# An antibody against a STAS/SEC14 protein

The binder covers a surface of helices and loops where tryptophan, phenylalanine and methionine side chains lie among acidic and basic ones. This surface belongs to a STAS/SEC14 domain-containing protein from Methylococcaceae, and the binder is an antibody Fv. Every structure here is predicted, and every binding outcome is computed from the modelled interface rather than measured.

Target sequence: MSYQLIKSFDSESWIKLSGKLTVHDFQELQSLAKLSLERFGQFRLLVELDGFQGWSREPGWEDSFFIEEDGNQISRIAFIGDEHWKDDVYMFTGKPMRKTAIEFFSQEQFVQAKAWLSEKNAHSIFLE

Starting antibody: VH: QVQLVQSGAEVKKPGASVKVSCKASGYTSKNVLFHWVRQAPGQGLEWMGRIHLKLGDTKYAPRLQDRVTMTRDTSTSTVYMELSSLRSEDTAVYYCARNFFLGFSENEYWGQGTTVTVSS VL: DVVMTQSPLSLPVTLGQPASISCKSSQSHLPYSGFSRLNWFQQRPGQSPRRLIYEASYRDSGVPDRFSGSGSGTDFTLKISRVEAEDVGVYYCMQTLQQIWTFGQGTRLEIK

Modelled complex:
Amino acid sequence: MSYQLIKSFDSESWIKLSGKLTVHDFQELQSLAKLSLERFGQFRLLVELDGFQGWSREPGWEDSFFIEEDGNQISRIAFIGDEHWKDDVYMFTGKPMRKTAIEFFSQEQFVQAKAWLSEKNAHSIFLE
Amino acid sequence: QVQLVQSGAEVKKPGASVKVSCKASGYTSKNVLFHWVRQAPGQGLEWMGRIHLKLGDTKYAPRLQDRVTMTRDTSTSTVYMELSSLRSEDTAVYYCARNFFLGFSENEYWGQGTTVTVSS
Amino acid sequence: DVVMTQSPLSLPVTLGQPASISCKSSQSHLPYSGFSRLNWFQQRPGQSPRRLIYEASYRDSGVPDRFSGSGSGTDFTLKISRVEAEDVGVYYCMQTLQQIWTFGQGTRLEIK
């Protein structure tokens, strides 16, 4: 298991990634995100890279995407981890082309990451 | 069994622009990077930049960023590299290459190369 | 900026003998565990480059087992256990960092 759900409240979840992320575990994370978007209409995610070792060496990554662009969008994603992962994480999530606000923080910036994740923006609308 | 097919040779005058295409044929994922690499006669390989086929995201070599533009057509799995303000030192073979951004994929492919000659 | 330095730049080898090519990075960019993003390429005369080795030591599909890669950090080696006539060409190391490719200068392998 390369991920752990730490906390989930309202439209916000915190997960921790450890070891090598597998294609299977990534698909499970996508399913959890889709369920939260369906329930709340928006979603904010904190991802802590704790002992993260990157992606597993297996087939399927070329056909995988972090949350499809069409239809459902996560409002914000805050990554916390070693900065040498930043560019690969941004490419993997599709940050250059997404409306989702995605930011990468060092482990020393945990408080800033939480504050940034909780910021309101003009596109945040609570439905229900 | 992906093949990368590049457009044909070009002869240009200094100051002109050239646009080279690279089309992936066969089944290919769109979640891939296409890199452009050139090789001047008798010289080594020089990385020019890369573009993500699906996302369109680009990164260019600092020495070329003011003159190079990369674009793509996701529906035809085709990428383009345009180099402007050509100089005689831009005479080279231009290669496209495709791989996954992490570099551990067994599926890396190279085009046949496109010769661009800039005659003064 | 990262510089990849190959040694030797010219490598004459007797057919059937081993060959070894060194590649050194000017910086250690991989202080974390996981994988090396060091690749080895072969370019035969008149052909496109072909990847031989990825992640320092994994052979690409269809690469003969006489090719092997090793090393970590800043020092990497490509070995050919028994050189064949078809191995003539230029060999490049390449490091991927932040989706930027940095090539070494190339090593020309020739049969004596």
């Amino acid at each position: 298991m390369s991920y752990q759900l730490i906390k989930s409240f309202d439209s916000e979840s915190w997960i921790k990634l450890s070891g090598k992320l597998t294609v299977h575990d990534f698909q499970e994370l996508q399913s959890l995100a889709k369920l939260s978007l369906e329930r709340f209409g928006q979603f904010r995610l904190l991802v802590e890279l704790d002992g993260f070792q990157g992606w597993s060496r297996e087939p399927g990554w070329e056909d995988s995407f972090f949350i499809e662009e069409d239809g459902n969008q996560i409002s914000r994603i805050a990554f916390i981890g070693d900065e040498h992962w930043k560019d690969d994480v941004y490419m993997f999530t599709g940050k250059p082309m997404r409306k989702t606000a995605i930011e990468f923080f060092s482990q020393e910036q945990f408080v800033q990451a939480k504050a940034w994740l909780s910021e309101k923006n003009a596109h945040s609308i609570f439905l229900e | 069994q992906v093949q990368l097919v590049q457009s044909g040779a070009e002869v240009k005058k200094p100051g002109a622009s050239v646009k080279v295409s690279c089309k992936a044929s066969g089944y290919t994922s769109k979640n891939v990077l296409f890199h452009w690499v050139r090789q001047a006669p008798g010289q080594g390989l020089e990385w020019m930049g890369r573009i993500h086929l699906k996302l369109g995201d680009t990164k260019y070599a600092p020495r070329l960023q003011d003159r190079v533009t990369m674009t793509r057509d996701t529906s035809t799995s085709t990428v383009y590299m345009e180099l402007s303000s050509l100089r005689s030192e831009d005479t080279a073979v231009y290669y496209c290459a495709r791989n996954f951004f992490l570099g551990f994929s067994e599926n890396e492919y190279w085009g046949q190369g496109t010769t661009v000659t800039v005659s003064s | 900026d990262v510089v990849m330095t190959q040694s030797p730049l010219s490598l004459p080898v007797t057919l059937g003998q081993p060959a070894s090519i060194s590649c050194k990075s000017s910086q250690s960019h991989l202080p974390y565990s996981g994988f090396s993003r060091l690749n080895w390429f072969q370019q035969r005369p008149g052909q496109s480059p072909r990847r031989l080795i990825y992640e320092a030591s994994y052979r690409d599909s269809g690469v003969p087992d006489r090719f092997s890669g090793s090393g970590s950090g800043t020092d990497f080696t490509l070995k050919i256990s028994r050189v064949e006539a078809e191995d003539v060409g230029v060999y490049y190391c390449m490091q991927t960092l932040q989706q930027i490719w940095t090539f070494g200068q190339g090593t020309r392998l020739e049969i004596k």

Antibody residues are marked heavy or light and numbered sequentially along each chain. Each variant is made from, and compared with, the working design, meaning the best so far.

## The heavy loops around target E62 and M91

What happens with heavy F100P, in CDR-H3? The variant is predicted to bind worse. The phenylalanine rests against target W61 and E62, whereas the proline variant cannot be placed reliably on the target. Proline removes the aromatic ring and restricts the backbone, and either could explain the loss.

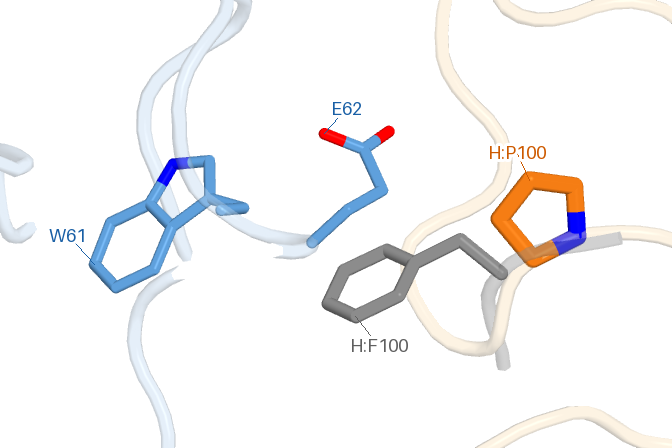
Heavy F100P beside target W61 and E62, with the old side chain gray, the new one orange and target residues blue. Dashes in these pictures mark polar contacts in a single prediction; a bond that most other predictions lack is treated as absent in the text.

How does heavy S29F + light Y58N fare? Predicted affinity is lower. Heavy S29, in CDR-H1, hydrogen bonds to the backbone of target E62, while light Y58, in CDR-L2, lies against target R57 and hydrogen bonds to it. Phenylalanine lacks serine's hydroxyl and asparagine lacks tyrosine's ring, so both sites may suffer, but the variant's binding position is too uncertain to show this.

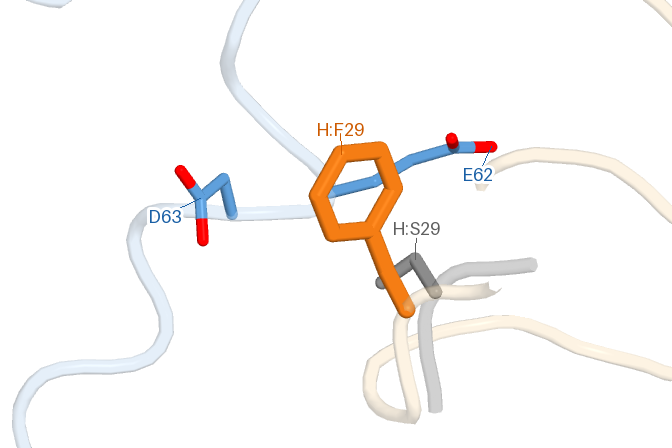
Heavy S29F with target E62 and D63.

What about heavy S29N + F101E? The pair is predicted to be severely damaging, and no dependable model of the complex emerges. Heavy F101, in CDR-H3, normally touches target D88, M91 and F92. Glutamate would bring a negative charge next to an aspartate and hydrophobic side chains, a plausible mismatch, although replacing heavy S29 beside target E62 may contribute too.

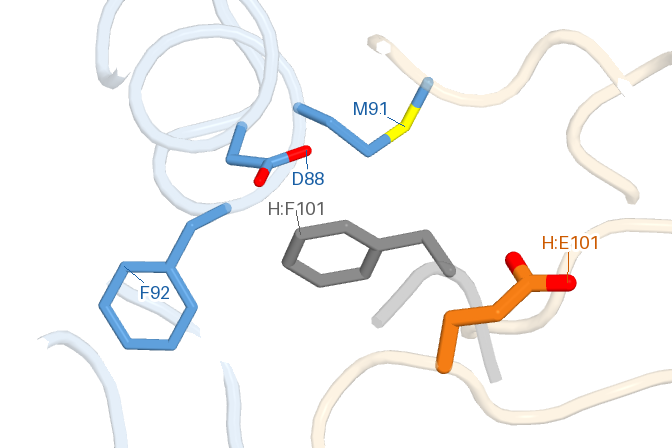
Heavy F101E, laid onto the earlier design's pose, with target D88, M91 and F92.

Does heavy H52Y, in CDR-H2, make a difference? It is predicted to be tolerated, with no clear gain, and is not kept. Histidine touches target M91, but tyrosine finds no consistent partner. Elsewhere, heavy N31 gains a hydrogen bond to the backbone of target E62, while heavy K59 loses its salt bridge to target D87. Such gains and losses may roughly cancel.

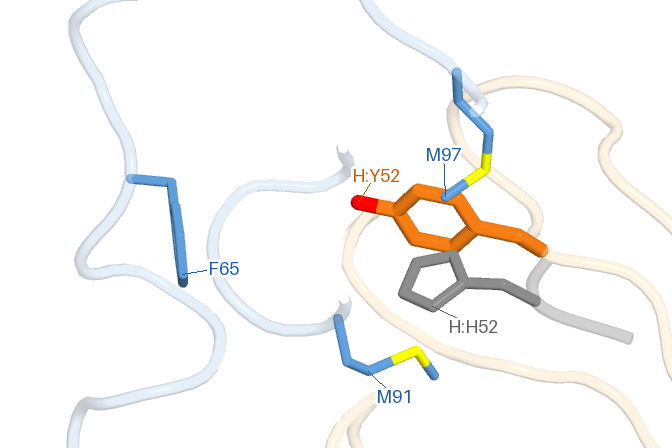
Heavy H52Y with target F65, M91 and M97.

What does heavy D57L do in the same loop? It is expected to hurt. Leucine keeps the aspartate's contact with target P96 and also reaches target M91, while heavy K54 loses touch with target F65. These contacts do not readily explain the outcome, which shows that an added hydrophobic contact need not raise predicted affinity.

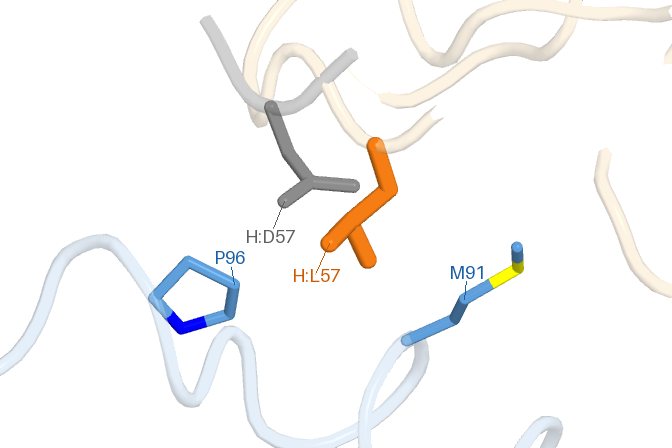
Heavy D57L with target M91 and P96.

## CDR-H1 and the light-chain contact at target R57

How does heavy L33I + light Y58F compare? It is predicted to impair binding. In the working design, heavy L33 meets target M91 and light Y58 hydrogen bonds to target R57. The variant's placement is uncertain, so its contacts cannot be read. Both mutations are conservative, yet moving a side-chain branch or removing a hydroxyl could disturb the fit.

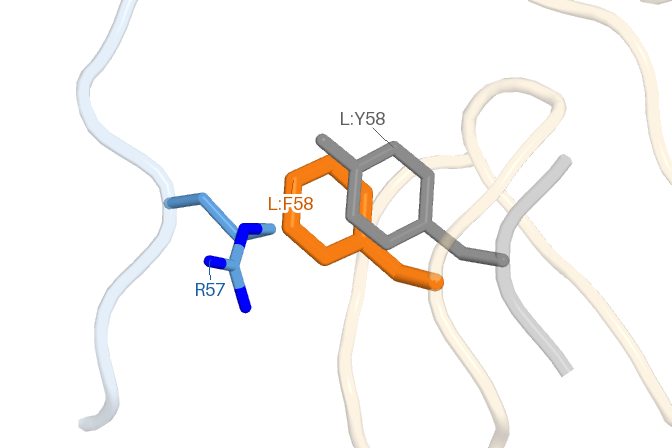
Light Y58F with target R57.

What follows from heavy S29N + N31V? Predicted affinity is much lower, and the antibody has no trustworthy position on the target. Both original residues touch target E62, and heavy N31 also meets target F65. Their small polar side chains may suit this edge. Heavy S29N has now appeared in two large losses, but never alone, so its share is unknown.

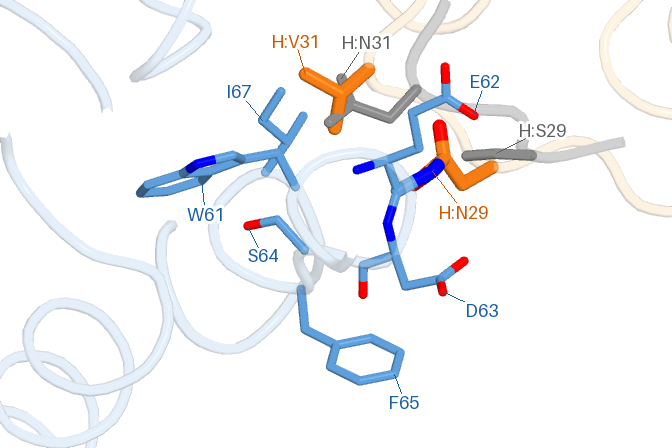
Heavy S29N + N31V with target W61, E62, D63, S64, F65 and I67.

And heavy S29D by itself? This mutation is predicted to be damaging, so the starting antibody remains the working design. Aspartate loses serine's hydrogen bond to the backbone of target E62 and makes no lasting contact. Neighbouring heavy K30 gains a salt bridge to target D63, but heavy L33 leaves target M91. Repulsion from acidic target E62 and D63 is a possible cause.

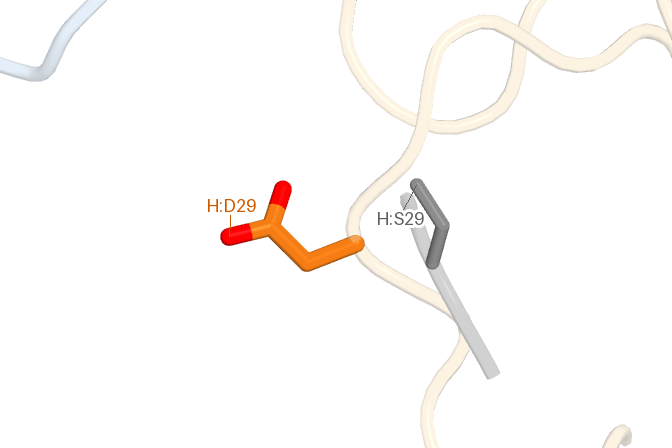
Heavy S29D, with the old binder laid onto the new pose and no target residue near enough to draw.

## CDR-H3 and CDR-L1 at target M91, F92 and W55

What is the effect of heavy F101I? It is predicted to be advantageous, and this variant becomes the working design. Isoleucine keeps the contacts with target M91 and F92 and gives up the one with target D88. Next door, heavy L102 now also reaches target M91 and F92. The smaller hydrophobic side chain may let the loop settle more closely, outweighing losses such as the hydrogen bond from heavy S29 to target E62.

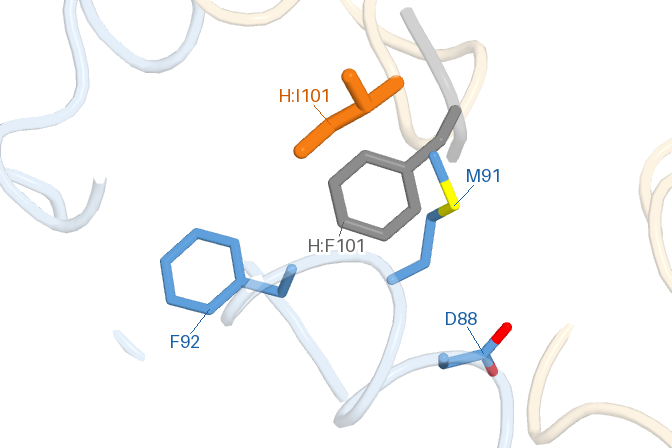
Heavy F101I with target D88, M91 and F92.

Where does heavy S29F + light F35Y lead? Predicted affinity is about unchanged, and neither mutation is kept. Heavy S29, which now touches target E62 and hydrogen bonds to target D63, loses both contacts as phenylalanine. In CDR-L1, light F35 touches only target W55, whereas tyrosine also hydrogen bonds to that residue's backbone and reaches target G54, R57 and W85. This gain may offset the losses, which include hydrogen bonds from light S33 and G34 to target D88.

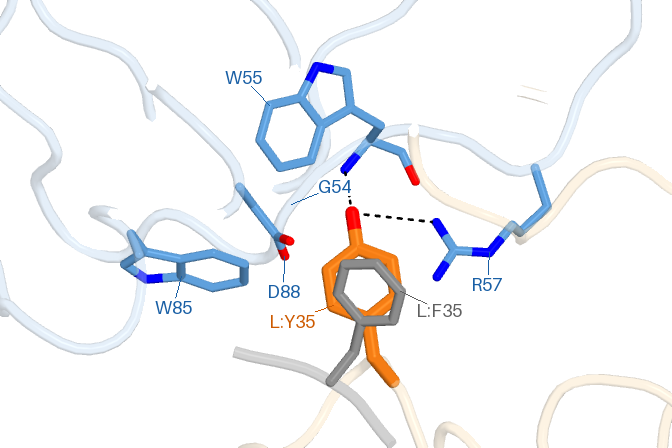
Light F35Y with target G54, W55, R57, W85 and D88.

What comes of heavy S105H + light F35K? The variant is predicted to bind far worse. Heavy S105 has no regular partner, and histidine only grazes target E62. Lysine keeps little of the contact between light F35 and target W55. Farther away, heavy N31, L33 and F104 lose contact with target E62, M91 and R57, respectively. Extra bulk in CDR-H3, or a charge replacing the light-chain ring, may unsettle the wider interface.

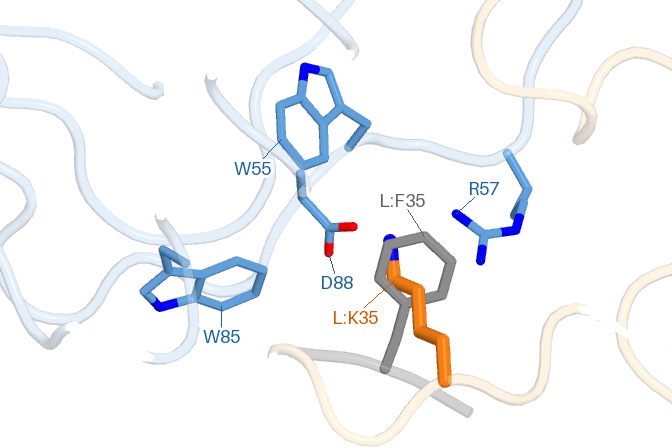
Light F35K with target W55, R57, W85 and D88.

## CDR-H2 at target M97

How does heavy H52Y + L55F behave? The pair is predicted to improve binding and joins heavy F101I in the working design. Where histidine only brushed target M91, heavy Y52 lies against target M91 and M97. Heavy F55 keeps leucine's contact with target M97 and adds target R98. Aromatic rings pair well with methionine and arginine, which may explain the gain. Heavy H52Y alone was neutral in the starting antibody, but the background has changed, so neither mutation can take sole credit.

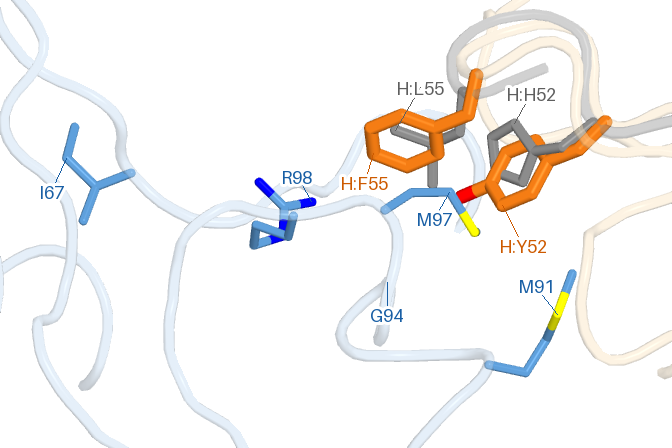
Heavy H52Y + L55F with target I67, M91, G94, M97 and R98.

## CDR-H3 at target W55, R57 and W61

What does heavy K54R + F104L bring? It is expected to hurt. Arginine gains a salt bridge to target E68 but, like the lysine, sits near positively charged target R98. Heavy F104 contacts target W55, R57 and W61; leucine keeps the tryptophans and trades target R57 for F92. Heavy S29 also leaves target E62. Losing the ring may cost more than the salt bridge returns.

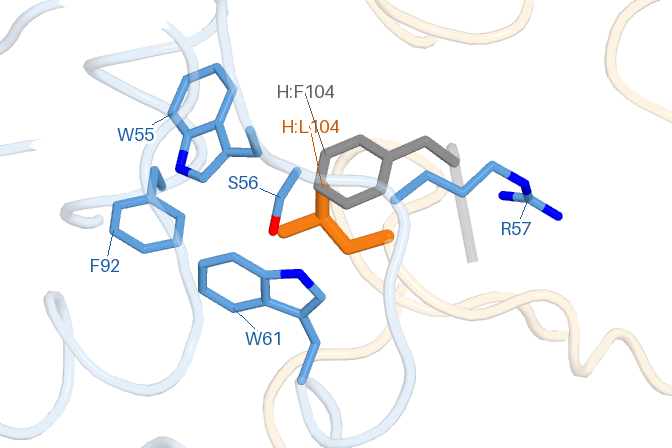
Heavy F104L with target W55, S56, R57, W61 and F92.

What about heavy F104L + light Y32H? Predicted affinity is lower here too. Histidine makes fuller contact with target H84 than the tyrosine did, while leucine again exchanges target R57 for F92. The antibody shifts, and heavy S29 and N31 lose hydrogen bonds to the target backbone. The repeated pattern points toward heavy F104L, although no variant isolates it.

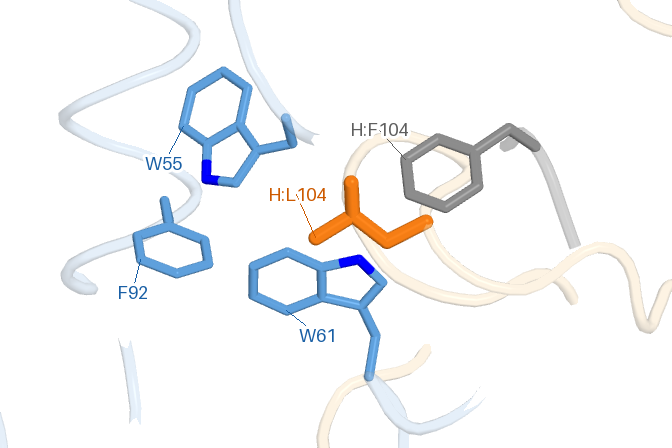
Heavy F104L, with the old binder laid onto the new pose, beside target W55, W61 and F92.

## The whole interface

The best design carries heavy H52Y + L55F + F101I. It is predicted to bind far better than the starting antibody, and its interface is modelled with confidence.

Final antibody: VH: QVQLVQSGAEVKKPGASVKVSCKASGYTSKNVLFHWVRQAPGQGLEWMGRIYLKFGDTKYAPRLQDRVTMTRDTSTSTVYMELSSLRSEDTAVYYCARNFILGFSENEYWGQGTTVTVSS VL: DVVMTQSPLSLPVTLGQPASISCKSSQSHLPYSGFSRLNWFQQRPGQSPRRLIYEASYRDSGVPDRFSGSGSGTDFTLKISRVEAEDVGVYYCMQTLQQIWTFGQGTRLEIK

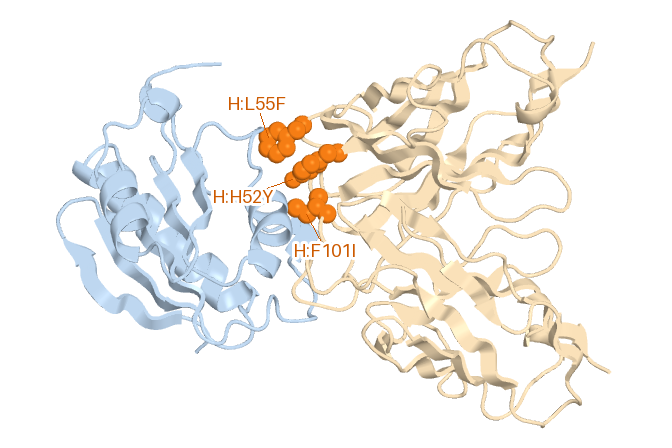
The final complex, with the target pale blue, the binder pale orange and side chains that differ from the start as orange spheres.

The predictions favor a hydrophobic CDR-H3 of a particular shape: aromatic rings at heavy F100 and F104 against the target's tryptophans, and aliphatic heavy I101 and L102 at the patch around target M91. In CDR-H2, they favor the aromatic pair heavy Y52 and F55 beside target M97.

Polar contacts surround this core. Heavy S29 and N31 offer small hydrogen-bonding side chains to the target backbone. Heavy R98, light R37 and light E55 form salt bridges with target E62, D88 and R57, respectively, though no variant tests them.

The predictions argue against proline at heavy 100, aspartate at heavy 29 and leucine at heavy 57. With less certainty, because the mutations came in pairs, they also discourage glutamate at heavy 101, lysine at light 35, leucine at heavy 104 and replacing the tyrosine at light 58.